# An antibody Fv against a DUF3024 domain-containing protein

The binder covers a surface of strands and loops on a DUF3024 domain-containing protein from Actinomycetes, where aromatic and aliphatic side chains lie among charged ones. All structures and binding outcomes here come from prediction, and none is measured.

Target: MAAIPELALRQIERWCAQRVPEHLQDRIRVECRPRGRAVTIVELRAPWSPQAGPDWSEQKIAQLRFDEFGIWSVWWADRNGKWLSYPDAPVASTPPALLAEIDRNPGGVFWG

Starting design: VH: EVTLKESGPALVKPTQTLTLTCTFSGFPFDTDEIDIGWIRQPPGKALEWLANIWWSDYKKYNPSLKNRLTISKDTSKNQVVLTMTNMDPVDTATYYCARWGNYRIDVWGQGTMVTVSS VL: DIQMTQSPSSLSASVGDRVTITCLASEDIIILVAWYQQKPGKAPKLLIYAASYLQSGVPSRFSGSGSGTDYTLTISSLQPEDFATYYCQQLPRYPLTFGGGTKVEIK

In silico complex, binder last:
Amino acid sequence: MAAIPELALRQIERWCAQRVPEHLQDRIRVECRPRGRAVTIVELRAPWSPQAGPDWSEQKIAQLRFDEFGIWSVWWADRNGKWLSYPDAPVASTPPALLAEIDRNPGGVFWG
Amino acid sequence: EVTLKESGPALVKPTQTLTLTCTFSGFPFDTDEIDIGWIRQPPGKALEWLANIWWSDYKKYNPSLKNRLTISKDTSKNQVVLTMTNMDPVDTATYYCARWGNYRIDVWGQGTMVTVSS
Amino acid sequence: DIQMTQSPSSLSASVGDRVTITCLASEDIIILVAWYQQKPGKAPKLLIYAASYLQSGVPSRFSGSGSGTDYTLTISSLQPEDFATYYCQQLPRYPLTFGGGTKVEIK
């Protein structure tokens, strides 16, 4: 099984780093977490008050999957954390088209 | 072991509504990694895709058939149902149920011939 | 919509011949093409998917190749049981579309 190409991973990492304006980064962050042939994108939010404790909350935003054919796909998480697809989501040989789809956020499936 | 079986009428009159049922067995339908749908083939002609349904209840239809098609599923019965309204003699074809996954149709039903004539 | 232009529409060949069937996609389909064999009165049968991957149980005389918009199915040494009609199908874009088919006849 082919590993994620290094260039593709750098494209995803750069995209994640650019999601949140610098002045908001102490309250909101977007991280990518590669594991095997998938990259999970999560949004982290700082505690809403001092009484909520120090832990940041996490929300699954998307998962990019690189398959045995060298094709990327994009998946979203339902309220129970199950990864789902939708038929109009692009597939591509490199991540940018899928990253653009996440930004387009059709029907609010990624950021709702 | 994995099967798809089409059932429905062999003969339909013009303007009537066609309802076809695909009964599947031998695999779970509980992720969006596969989808089930319909393809038709007029006698001696090419294959034409009609509609697909996913486990999440997403649906896609061939736009050339506009609002004539409805696809639905009953997971408790392992069934996918296609309804096609306002049938015409040009709709005479063999109708196949099919399963998609990993960028291919890996399972086809045997097909059911539907003739549309007065 | 992605149109799949399949050629030739028919051909006649002898046992042992090398046969080549082509599909041209109207847009880049990034290797996401499948090839099916259909014998008279039967449902189609999957041969090749993702342009070049052989389905389990399909004889090795069948192969696929291509990229971008140009895709090819090859039968390296035609056998009598290969009399059939062959179809390509693109998978990345809805509506899903098939080529017009290639009827292969054995002399």

Numbering runs sequentially along each chain. Binder residues are marked heavy or light, and the template is the best design so far, initially the starting one.

## Heavy D32→Y / light Y53→W

Heavy D32 in CDR-H1 lies against target L84 and S85, and light Y53 in CDR-L2 against target F69. Following these edits, the mutant is predicted to bind more weakly.

The tryptophan adds target E68, but the new tyrosine loses L84. Nearby, heavy D30 loses its backbone hydrogen bond to target K82, and heavy E33 its salt bridge to target R65, suggesting that added bulk displaces CDR-H1.

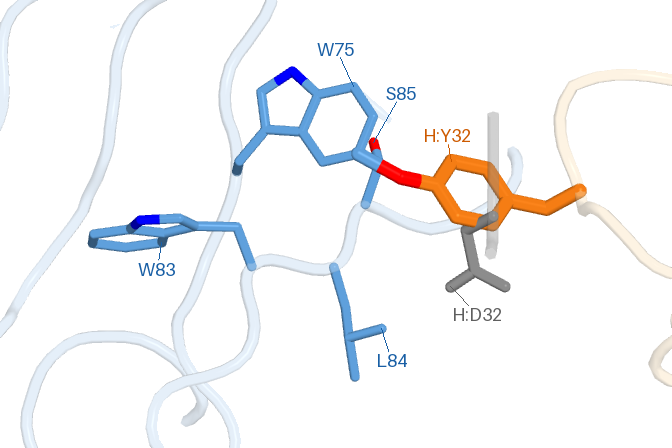
Heavy D32→Y beside target W75, L84 and S85, with the old side chain gray, the new orange and the target blue. Here and below, any dashes link polar atoms that lie close in one sampled model; the discussion ignores those that don't recur across predictions.

## Heavy S56→K / light I31→V

Heavy S56 in CDR-H2 touches target L84, while light I31 in CDR-L1 grazes target F69. What these edits do is sharply lower predicted affinity.

No reliable binding arrangement emerges. A long, charged lysine may fit poorly beside the leucine.

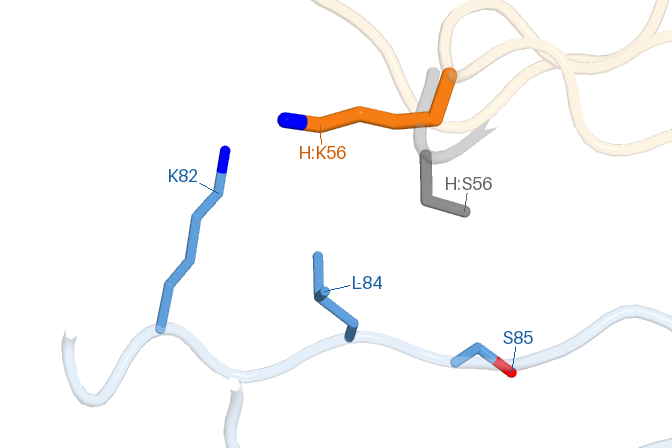
Heavy S56→K near target K82, L84 and S85.

## Heavy Y103→V / light Y94→W

Heavy Y103 in CDR-H3 hydrogen-bonds to target D67 and rests against F69; light Y94 in CDR-L3 meets target P87. The thing to know is that this pair greatly weakens the modelled interaction.

The new contacts are uncertain, but valine has neither the reach nor the hydroxyl for that bond.

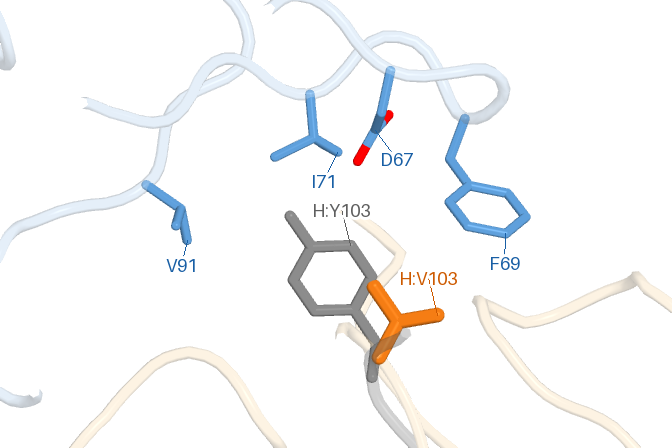
Heavy Y103→V laid onto the template's pose, with target D67 and F69.

## Heavy K60→Y / light Y94→L

Both original residues touch target P87, and heavy K60 in CDR-H2 forms a salt bridge with target D88. Against the template, predicted binding is far worse.

The binder cannot be placed reliably. Removing the aspartate's charged partner is one plausible cost.

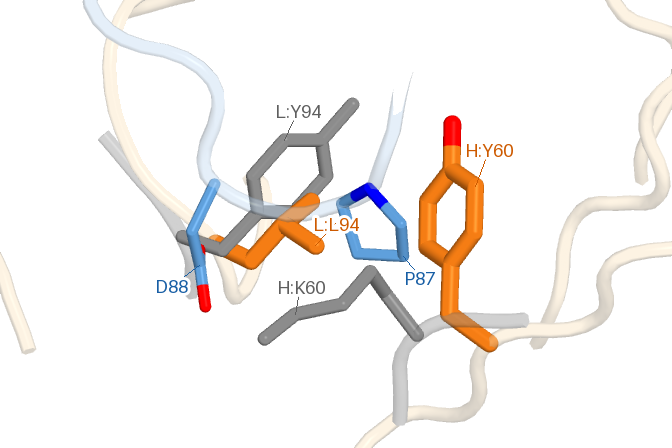
Heavy K60→Y / light Y94→L near target P87 and D88.

## Light Y53→P / light Y94→L

These tyrosines lean on target F69 and P87, respectively. The prediction reads as a loss for binding.

The geometry is unresolved, though giving up both rings probably reduces packing, and proline may distort CDR-L2.

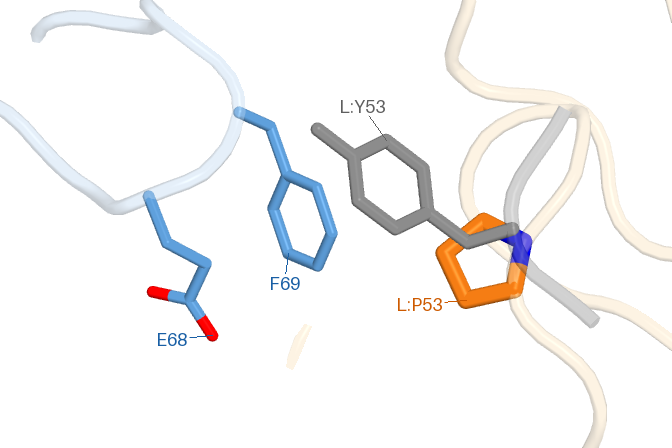
Light Y53→P beside target E68 and F69.

## Light A50→W / light Y94→W

Light A50 in CDR-L2 sits against target F69, and light Y94 against target P87. Computed binding deteriorates steeply versus the template.

No dependable complex results. Light Y49 and Y53 also surround target F69, perhaps leaving too little room for tryptophan.

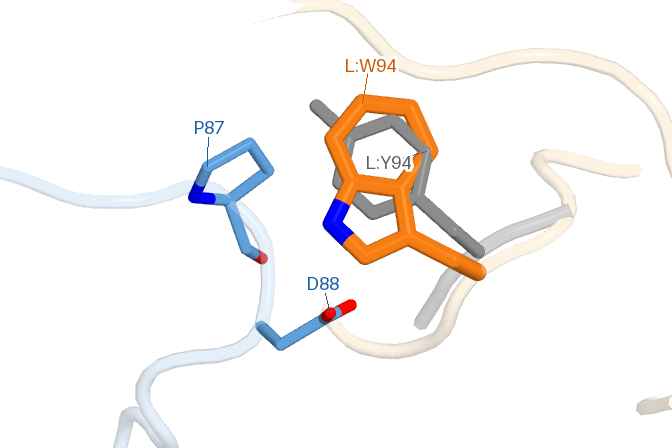
Light Y94→W laid onto the template's pose, with target P87 and D88.

## Heavy Y103→R / light L32→F

Heavy Y103 engages target D67 and F69, while light L32 in CDR-L1 touches target I71. After these edits, binding is expected to be much weaker.

Arginine could in principle pair with aspartate, but no trustworthy pose supports that. Either replacement may be the wrong shape.

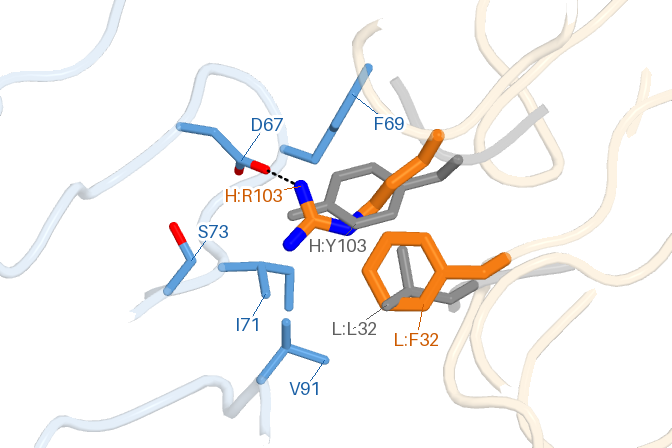
Heavy Y103→R / light L32→F near target D67, F69 and I71.

## Heavy Y103→L / light Y94→N

The heavy tyrosine contacts target D67 and F69, the light one target P87. The effect is a large drop in predicted affinity.

Placement is again uncertain. Leucine stays hydrophobic but cannot supply the hydrogen bond, and asparagine probably covers proline poorly.

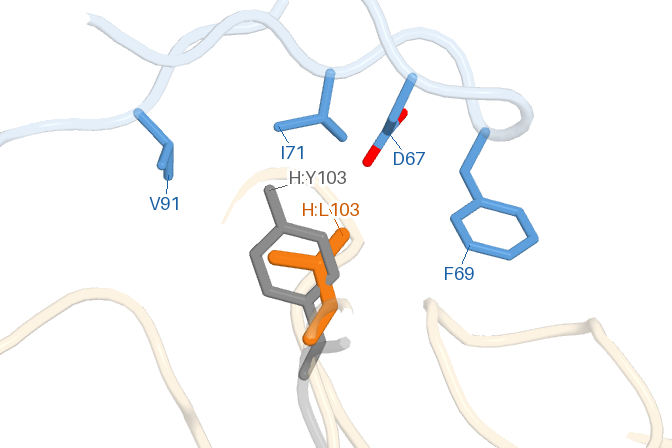
Heavy Y103→L near target D67, F69 and V91.

## Light S52→D / light P92→V

Light S52 in CDR-L2 has no lasting target contact, and light P92 in CDR-L3 only brushes target V91. The point to note is that the modelled interaction strengthens, so this mutant becomes the template.

Neither position gains contacts. Elsewhere, heavy D32 reaches target W75, while heavy Y58 leaves target Y86, and heavy K60 and light Y94 leave target P87. Replacing proline may relax the loop, but the contacts do not explain the gain.

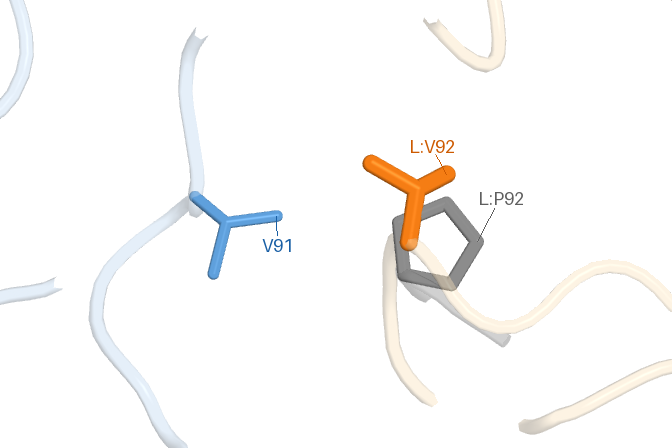
Light P92→V beside target V91.

## Heavy W100→R / light Y53→R

Heavy W100 in CDR-H3 makes no consistent target contact; light Y53 rests on target F69. Compared with the template, the mutant is predicted to bind worse.

Light R53 keeps target F69 and gains a salt bridge to E68 and a hydrogen bond to its backbone. However, heavy Y103 and Y58 lose hydrogen bonds to target D67 and D88, respectively. The tryptophan may have been bracing CDR-H3.

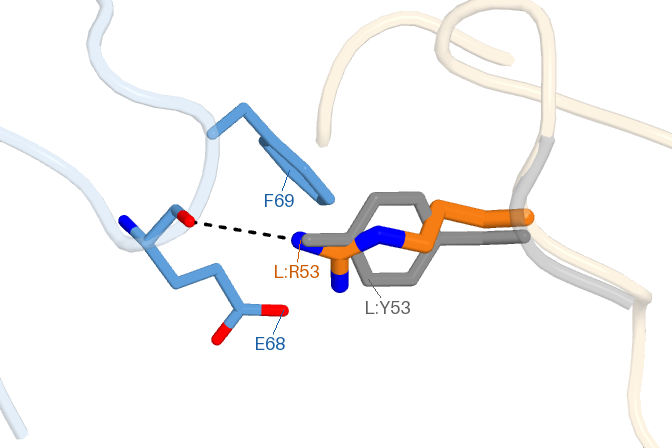
Light Y53→R beside target E68 and F69.

## Heavy Y58→K / heavy Y103→F

Heavy Y58 in CDR-H2 touches target P87 and hydrogen-bonds to D88, while heavy Y103 bonds to target D67. This amounts to a large predicted loss for binding.

No pose is convincing. Phenylalanine keeps the ring without the hydroxyl, hinting that the bond matters, although the lysine could also be responsible.

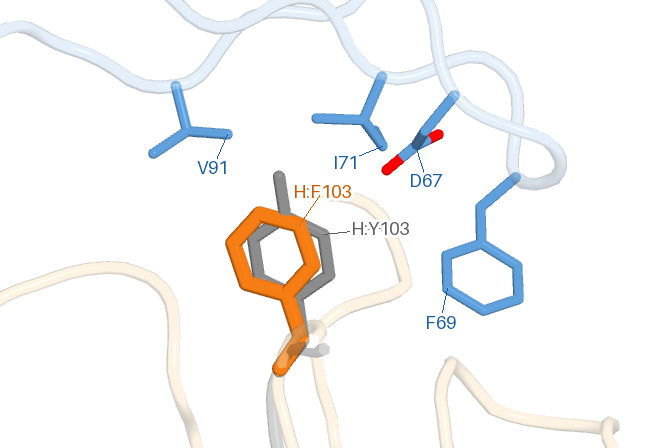
Heavy Y103→F near target D67 and F69.

## Heavy Y58→Q / light I30→L

Heavy Y58 meets target P87 and D88; light I30 in CDR-L1 covers target I71, V91 and A92. Computed binding improves over the template, and both edits carry forward.

Glutamine keeps target P87 and trades the D88 bond for one to the backbone of S85. Leucine retains only target V91 and A92. The backbone bond may be the benefit, though the edits are not separated.

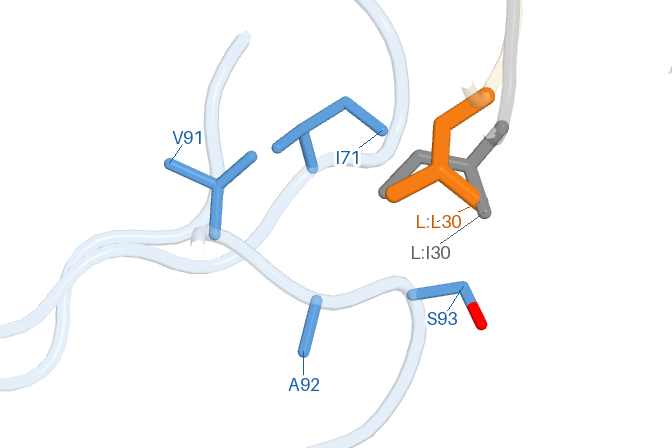
Light I30→L near target I71, V91 and A92.

## Heavy D35→E / heavy G101→I

Neither heavy D35 in CDR-H1 nor heavy G101 in CDR-H3 touches the target consistently. With these edits, the mutant is predicted to bind more strongly and becomes the template.

The replacements also lack stable target contacts, but heavy E33 gains packing with target W75, heavy W54 with target S85, and light Y94 with target P87. The larger side chains may steady the loops from behind.

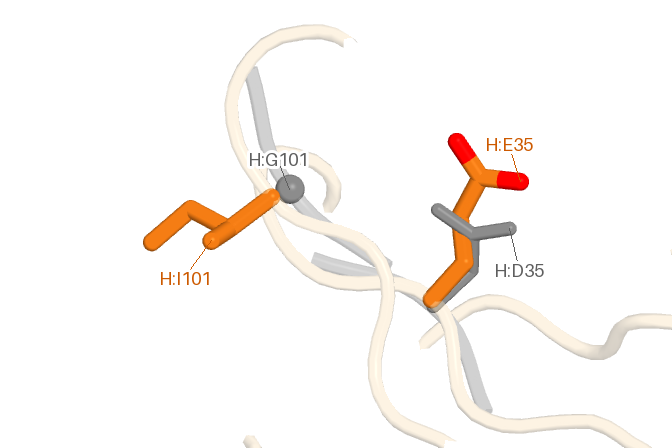
Heavy D35→E / heavy G101→I, with no target residue close enough to draw.

## Heavy Y103→V / heavy R104→L

Heavy Y103 now touches target V91 as well as D67 and F69, while neighboring heavy R104 skims target F69. These edits cut predicted affinity severely.

Valine merely grazes target V91, and leucine finds no regular partner. The lost tyrosine contacts probably outweigh a new hydrogen bond from heavy W54 to target S85.

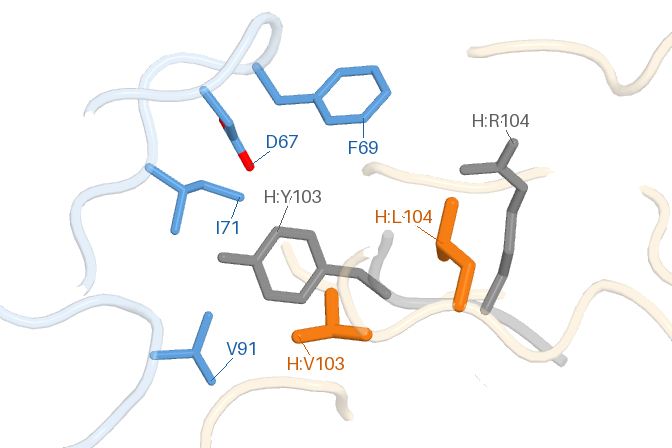
Heavy Y103→V / heavy R104→L near target D67, F69 and V91.

## Heavy Y103→K / heavy R104→P

Again, the tyrosine spans target D67, F69 and V91, and the arginine brushes F69. The key result is a far weaker modelled interaction.

Lysine forms no salt bridge with target D67 and scarcely reaches V91. Proline makes no lasting contact and may also bend CDR-H3 unfavorably.

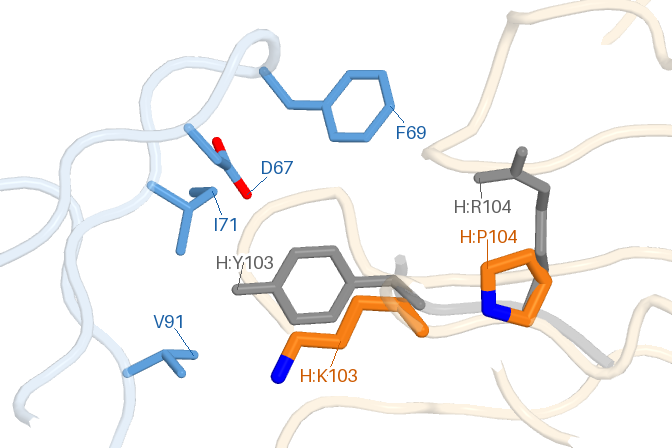
Heavy Y103→K / heavy R104→P near target D67, F69 and V91.

## Light L30→I / light D52→S

Both edits restore starting residues. Light L30 touches target V91 and A92, while light D52 has no regular target partner. Against the template, predicted binding is about equivalent, and the template stays.

Isoleucine regains target I71 amid small packing shifts elsewhere. This suggests that the earlier gains owe more to the accompanying edits, light P92→V and heavy Y58→Q.

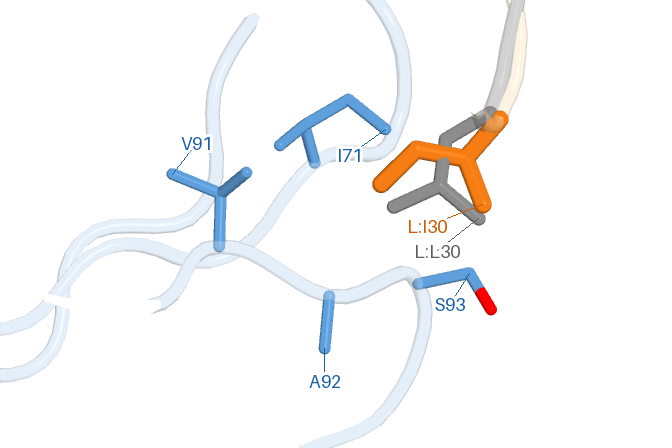
Light L30→I near target I71, V91 and A92.

## What the target wants

The best design carries heavy D35→E / Y58→Q / G101→I and light I30→L / S52→D / P92→V. It has a confidently modelled interface and is predicted to bind far better than the start.

Final design: VH: EVTLKESGPALVKPTQTLTLTCTFSGFPFDTDEIEIGWIRQPPGKALEWLANIWWSDQKKYNPSLKNRLTISKDTSKNQVVLTMTNMDPVDTATYYCARWINYRIDVWGQGTMVTVSS VL: DIQMTQSPSSLSASVGDRVTITCLASEDILILVAWYQQKPGKAPKLLIYAADYLQSGVPSRFSGSGSGTDYTLTISSLQPEDFATYYCQQLVRYPLTFGGGTKVEIK

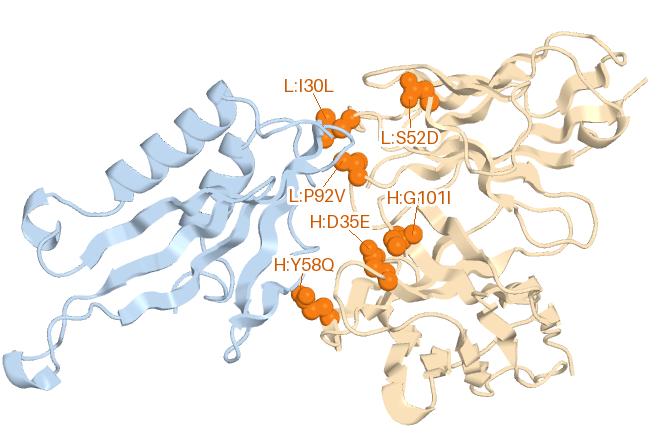
The final complex, with the target pale blue, the binder pale orange and changed side chains as orange spheres.

The predictions most consistently favor tyrosine at heavy 103, with its hydroxyl at target D67 and its ring against F69 and V91. Every mutant replacing it fares far worse, although each carries a second edit. They also favor keeping light Y49, a small A50 and Y53 around target F69, aliphatic residues at light 30 and 32 over target I71, V91 and A92, and light Y94 beside target P87.

On the heavy chain, the favored design pairs acidic E33 with target R65 and basic K60 with target D88. Heavy D30, D32 and Q58 supply hydrogen bonds at target K82 and S85, while heavy W54, W55 and a small S56 cover the stretch from target K82 to P87. Heavy E35, heavy I101 and light V92 may help indirectly by shaping loops.

The predictions argue against crowding small contact positions, removing the charge opposite target D88, or buying a new salt bridge at the expense of existing hydrogen bonds.